Target, the glycine cleavage system H protein of Vibrio vulnificus: MDKTLKFTESHEWVRDNGDGTVTIGISEHAQEMLGDVVFVELPELEAEIEAGESFSLVESVKAASDIYAPVTGEVVEVNEELSDSPELINEEPYEGGWIVKVKLSDPSELDNLKDAEEYLNSIEED

Starting design, a 66-residue helical minibinder: SRKARARREFREIIKEVWENREFATEEELERLHELARRYNKTGDFEAVRGEMRAILRRVLERAARQ

Here is the predicted structure of the unmutated complex.
């Protein structure tokens, strides 16, 4: 796992792309809890998302779960590969399993997220 | 907006079917996934909404009879 990632309490990860955009997906831990993913809702390009708001749905063989926006911004790219290959969420959660890229409206929101060490400690306490 | 409302309804239908999963058939769940994939590709919720709601209605009617 890339140790520069930021994380939410609800197990979304954020990669700062360094150009005013971020990439968002769900963590290795999240995909383990979900089981085999069979569907990922892809939001529309140019959609506005607000931090804390559900922007997507993931459906696995045993559950359907909201994915919550870690940051506020505009969707500038979606991973269309997930339409035909949703198992990328399970197989490559931090690489091919990315869901959206978002142009940040408020870069300071990144400071509200957990760093990788803090996140890993939080999920090991169970 | 109309598109945001459509996405919220889409998610609610899927979540509600899964909350009542024991009353859904495997064929209904497979069909729900196919309709969801169509929506991903087209962005046209109205094209799938009627059938998605029909699946949910059948699931909820079975749940109410149990």
């Amino acid at each position: 796992m890339d140790k520069t990632l930021k994380f939410t309490e609800s197990h979304e990860w954020v990669r700062d792309n360094g150009d005013g955009t971020v990439t968002i997906g769900i963590s290795e831990h999240a995909q383990e809890m979900l089981g085999d993913v069979v569907f990922v809702e892809l939001p529309e390009l140019e959609a506005e998302i607000e931090a804390g708001e559900s922007f997507s749905l993931v459906e696995s063989v045993k559950a359907a779960s909201d994915i919550y926006a870690p940051v506020t911004g505009e969707v500038v790219e979606v991973n269309e590969e997930l339409s035909d290959s949703p198992e990328l969420i399970n197989e490559e959660p931090y690489e091919g399993g990315w869901i959206v890229k978002v142009k940040l409206s408020d870069p300071s929101e990144l400071d509200n997220l957990k760093d990788a060490e803090e996140y890993l400690n939080s999920i090991e306490e169970d | 907006s109309r598109k945001a409302r459509a996405r919220r309804e889409f998610r609610e239908i899927i979540k509600e079917v899964w909350e009542n999963r024991e009353f859904a058939t495997e064929e209904e769940l497979e069909r729900l996934h196919e309709l969801a994939r169509r929506y991903n590709k087209t962005g046209d919720f109205e094209a799938v909404r009627g059938e998605m709601r029909a699946i949910l209605r059948r699931v909820l009617e079975r749940a109410a009879r149990q």

The site was formed by target strands and their adjoining loops, where hydrophobic V38, F39 and L57 lay among acidic E41, E44, E59 and D66. Binder helix 1 met this surface with R7, F10, R11, I14, K15 and W18, and helix 2 with H33, A36 and N40. All structures and binding outcomes were predictions from a modeled interface, not measurements. Each mutant was made from and compared with the working design, the best sequence up to that point. Residues below are the binder's unless assigned to the target.

W18H, in helix 1, was predicted to be beneficial. Tryptophan had hydrogen-bonded to target E59 and lain along target V61 to A64. Histidine gave up target V61 but kept the hydrogen bond and added bonds to the backbone of target K62 and A63, suggesting that a compact polar side chain suited this exposed main chain. The replacement was carried forward.

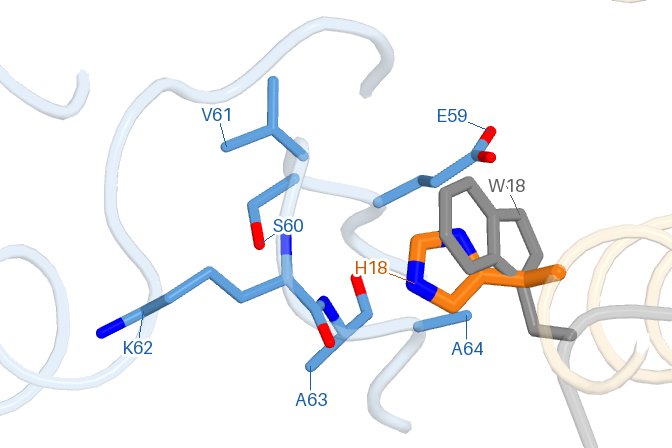
W18H beside target E59 to A64, with the old side chain in gray, the new one in orange and target residues in blue. Here and below, any dashes link polar atoms that lie close in one sampled model; a bond that most other predictions lack is treated as absent in the text.

K3R/H33Y was predicted to be strongly deleterious. In helix 1, arginine preserved the lysine's salt bridge to target E44, while tyrosine, like histidine, touched target V38 and hydrogen-bonded to target E59. Elsewhere, polar links from R7, H18 and N40 to target E44, A63 and S83, respectively, were lost. This mutant alone could not apportion the cost.

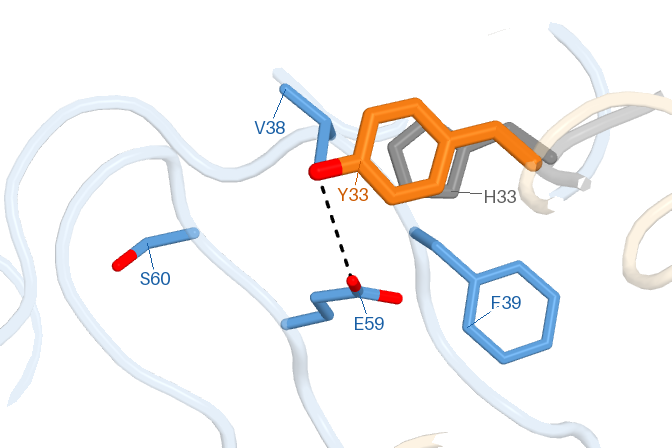
H33Y in the double mutant, with target V38, F39, E59 and S60.

H33Y alone was also predicted to be strongly deleterious, so tyrosine was sufficient for a large penalty in this background. The ring still met target V38 and E59, and no contact disappeared elsewhere, leaving the penalty unexplained.

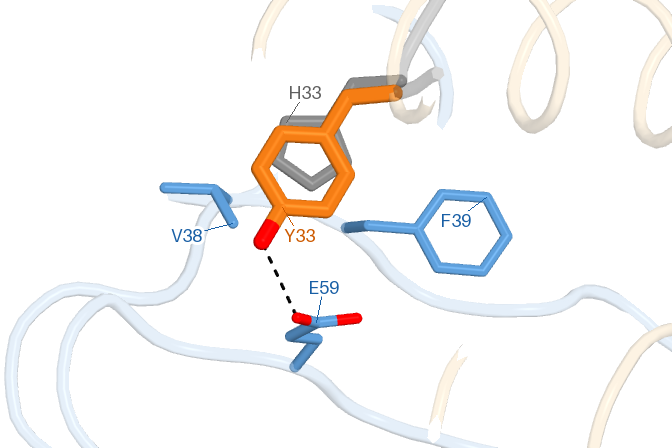
H33Y with target V38, F39 and E59.

For K3R/A36L, the predicted effect was deleterious. Position 3 stayed paired with target E44, and leucine rested against target F39 as alanine had, while H18 lost its bond to the target A63 backbone. The larger side chain at 36 found no new partner and may have crowded the interface, although its effect was not isolated.

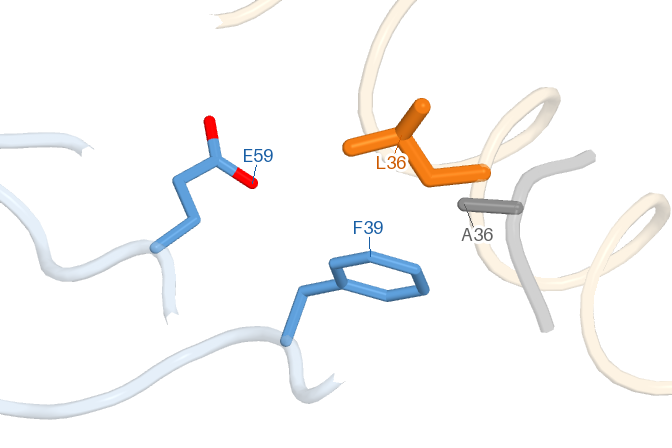
A36L with target F39 and E59.

K3Y/K15H was predicted to be deleterious. The lysines had formed salt bridges with target E44 and D66, respectively. Tyrosine instead bonded to the target E44 backbone, and histidine hydrogen-bonded to target D66 while touching target L57, A64 and S65. Neutral contacts may have been a poor substitute for charge pairing on this acidic surface.

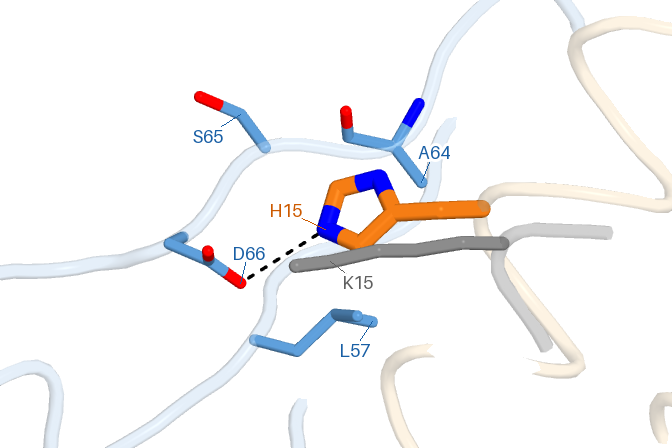
K15H with target L57, A64, S65 and D66.

Combining replacements in both helices, F10L/A36L had a deleterious predicted effect. Phenylalanine had leaned against target F39 and E41, whereas L10 made no lasting target contact; L36 remained against target F39. Loss of the aromatic contact was a plausible cause, but the two replacements could not be separated.

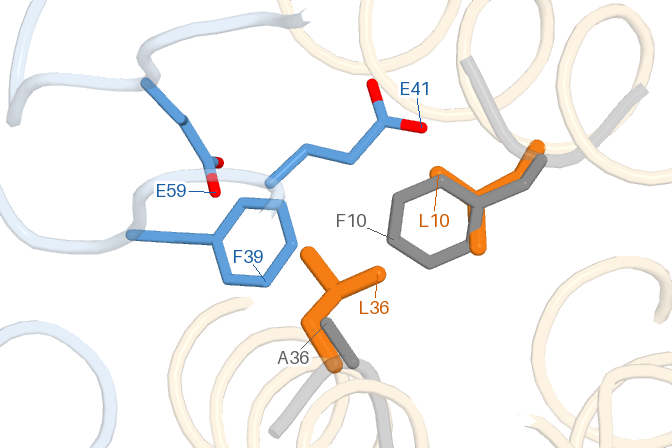
F10L and A36L with target F39, E41 and E59.

On its own, K3R was predicted to be deleterious. Arginine retained the salt bridge to target E44 and also lay against that residue, so the local contacts offered no explanation. The only contact lost was distant, between H18 and the target A63 backbone.

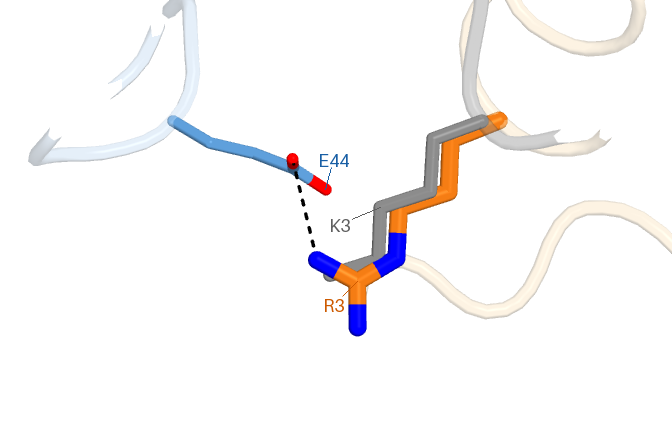
K3R with target E44.

K41M, in helix 2, was predicted to be deleterious. Lysine had formed a salt bridge with target D84, but methionine found no stable partner, and neighboring N40 lost its hydrogen bond to target S83. The positive charge probably helped secure this edge of the interface.

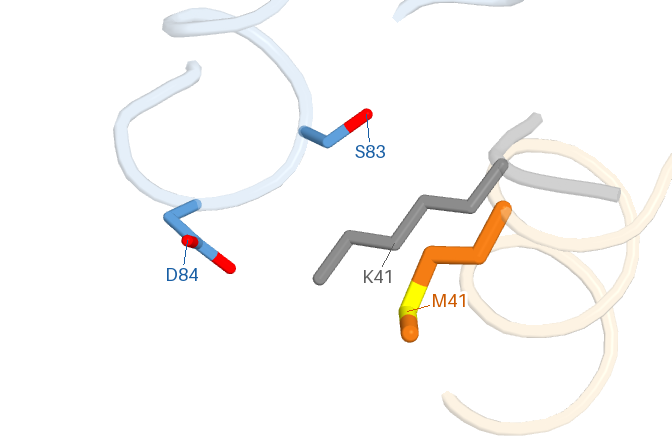
K41M with target S83 and D84.

A strongly deleterious effect was predicted for F10R. The binder could no longer be placed reliably on the target, so no new contacts could be assigned. Although target E41 offered a nearby negative charge, arginine was apparently no substitute for an aromatic ring against target F39, in keeping with the leucine-containing mutant.

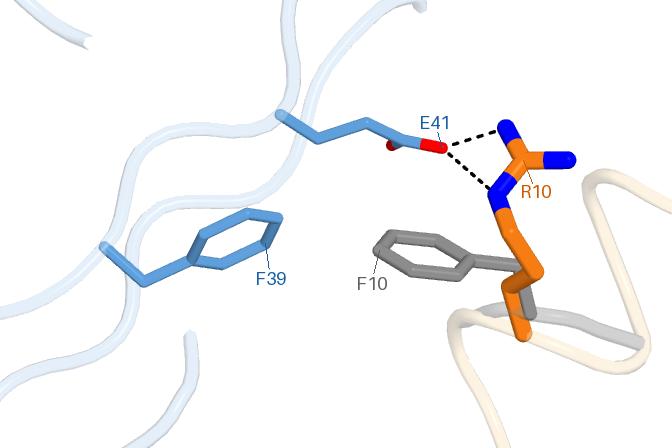
F10R with target F39 and E41.

R21W, in helix 1, was predicted to be deleterious. Arginine had only grazed target loop residues V61 and K62, and tryptophan did not settle against the target at all. H18 again lost its bond to the target A63 backbone, but the contacts gave no clear cause.

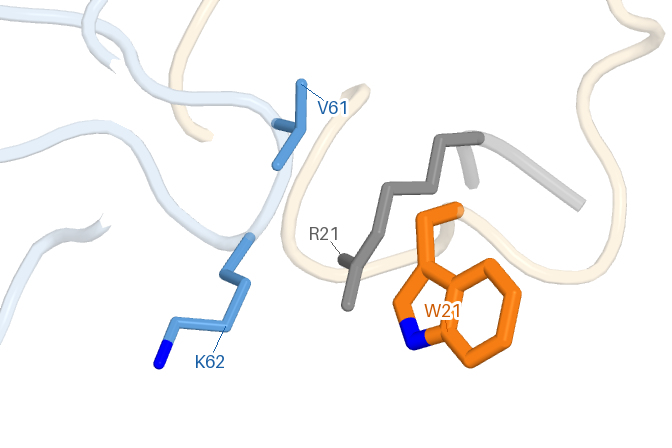
R21W with target V61 and K62.

L32K/H33Y, in helix 2, was predicted to be beneficial. Leucine had made no persistent target contact, whereas lysine formed a salt bridge with target E59. Tyrosine kept the histidine's contacts and also reached target F39. Because H33Y alone had been strongly deleterious in the same background, the rescue was attributable to L32K, probably through the new charge pair. Whether tyrosine helped once lysine was present was not tested. Both replacements entered the working design.

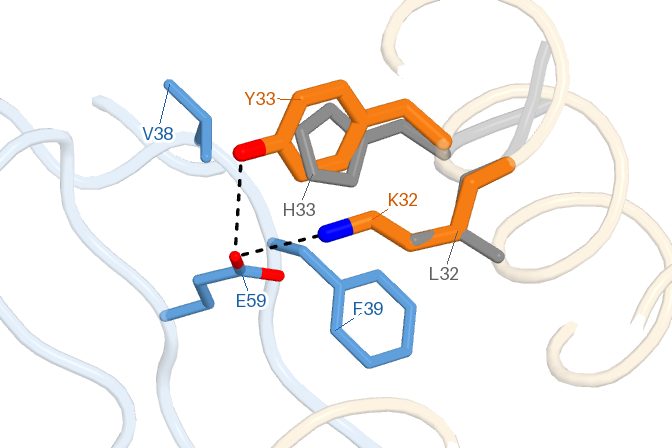
L32K and H33Y with target V38, F39 and E59.

A54E was predicted to be neutral and was not retained. Neither alanine nor glutamate at this helix 3 position engaged the target, consistent with a location outside the interface.

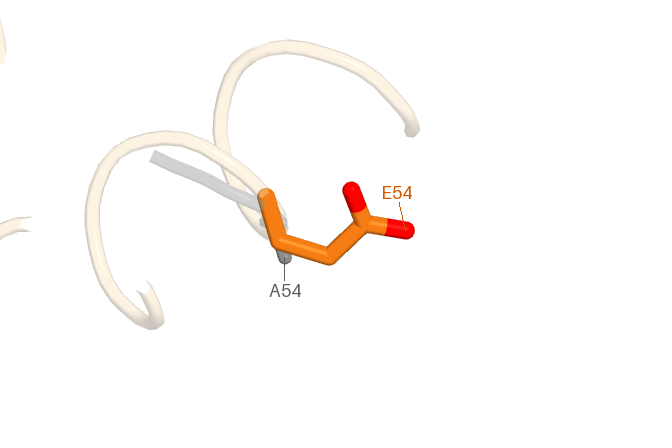
A54E, with no target residue close enough to be drawn.

The prediction for A4E/A36L was deleterious. In helix 1, A4 had lacked a target partner, and glutamate brought a like charge near target E53. L36 still touched target F39, but F10 lost its hold on target F39 and E41. Repulsion, crowding or both could have contributed; every mutant containing A36L had fared worse, though always with a second replacement.

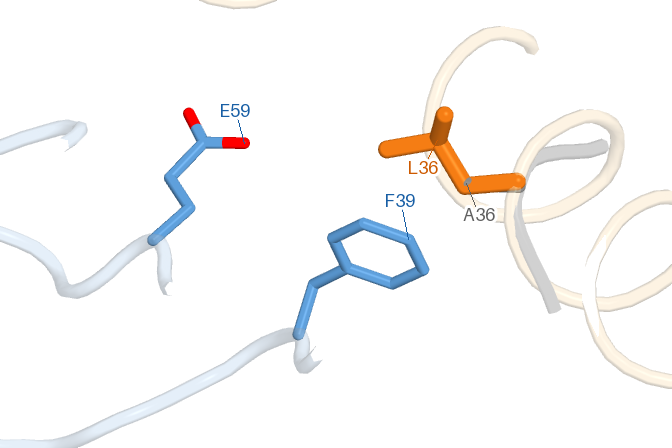
A36L in the A4E/A36L mutant, with target F39 and E59.

A36G was predicted to be beneficial and was carried forward. Alanine had sat against target F39, which glycine only brushed, and R37 gained contact with target S83. Meanwhile, Y33 lost contact with target F39, and both H18 and Y33 lost their hydrogen bonds to target E59. Removing the methyl group may have let helix 2 settle more favorably, which would fit the leucine results, but the contacts alone did not explain the gain.

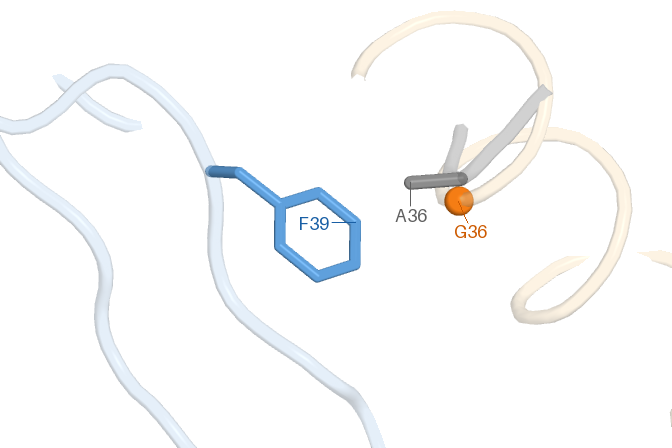
A36G with target F39.

For R21Q, the predicted effect was neutral. Glutamine turned the arginine's glancing contact into a hydrogen bond with the target V61 backbone, and H18 regained its bond to target E59. K3 and R7, however, no longer lay against target E44, perhaps offsetting these gains. The working design kept R21.

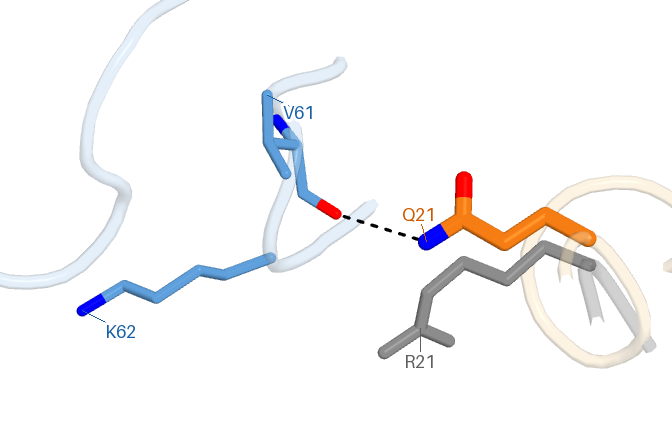
R21Q with target V61 and K62.

K32A/N40Q was predicted to be strongly deleterious. Alanine abolished the salt bridge to target E59. The longer glutamine preserved the asparagine's bonds to the backbone of target V40 and L42, but lost its close fit against target F39 and L42 and its bond to target S83. Either replacement, or both, could have caused the decline.

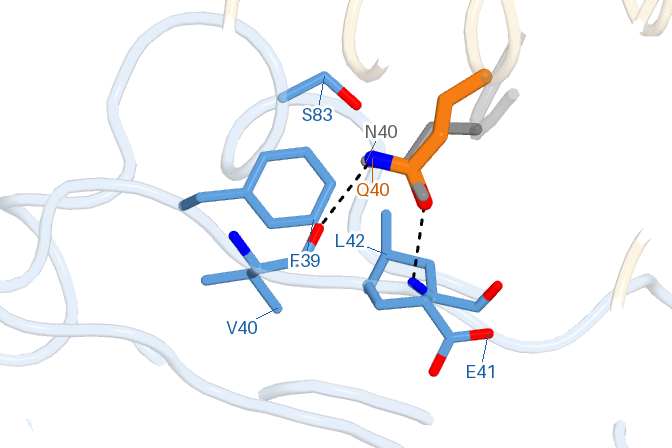
N40Q with target F39 to L42 and S83.

H18Q was predicted to be neutral and was not adopted. Like histidine, glutamine lay along target K62 to A64 and bonded to the target K62 backbone, supporting a preference for a medium-sized polar residue. It lacked the bond to target A63, so the loss of that bond was unlikely by itself to explain the earlier deleterious mutants.

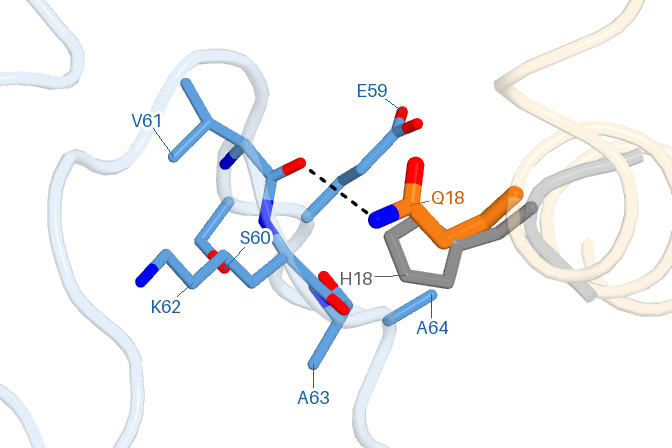
H18Q with target E59 to A64.

The best design, W18H/L32K/H33Y/A36G, was predicted to bind far better than the starting design: SRKARARREFREIIKEVHENREFATEEELERKYELGRRYNKTGDFEAVRGEMRAILRRVLERAARQ

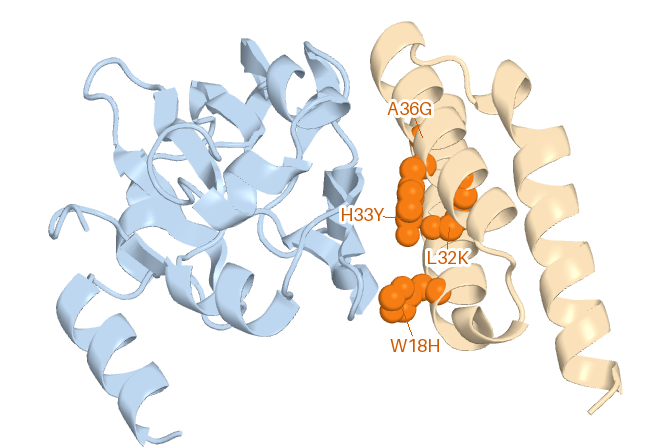
The final complex, with the target in pale blue, the binder in pale orange and side chains that differ from the start as orange spheres.

Overall, the predictions favored a binder that covered the target's hydrophobic patch and paired the surrounding acids with basic side chains. At the center, aromatic F10 met target F39, I14 met target L57, and Y33 met target V38. Around them, R7 paired with target E41 and E44, R11 with target E41, K15 with target D66, and K32 with target E59, although R7, R11 and I14 were never varied. Exposed target backbone was best served by polar residues of moderate size: histidine or glutamine at 18 and, on less direct evidence, asparagine at 40. Glycine was preferred at 36, opposite target F39, and lysine at 3 and 41.

The predictions disfavored loss of the aromatic ring at 10, tryptophan at 18 or 21, and tyrosine at 33 without lysine at 32. Evidence from double mutants also argued, less firmly, against bulk at 36, an acidic residue at 4, and removal of the positive charge at 15 or 32.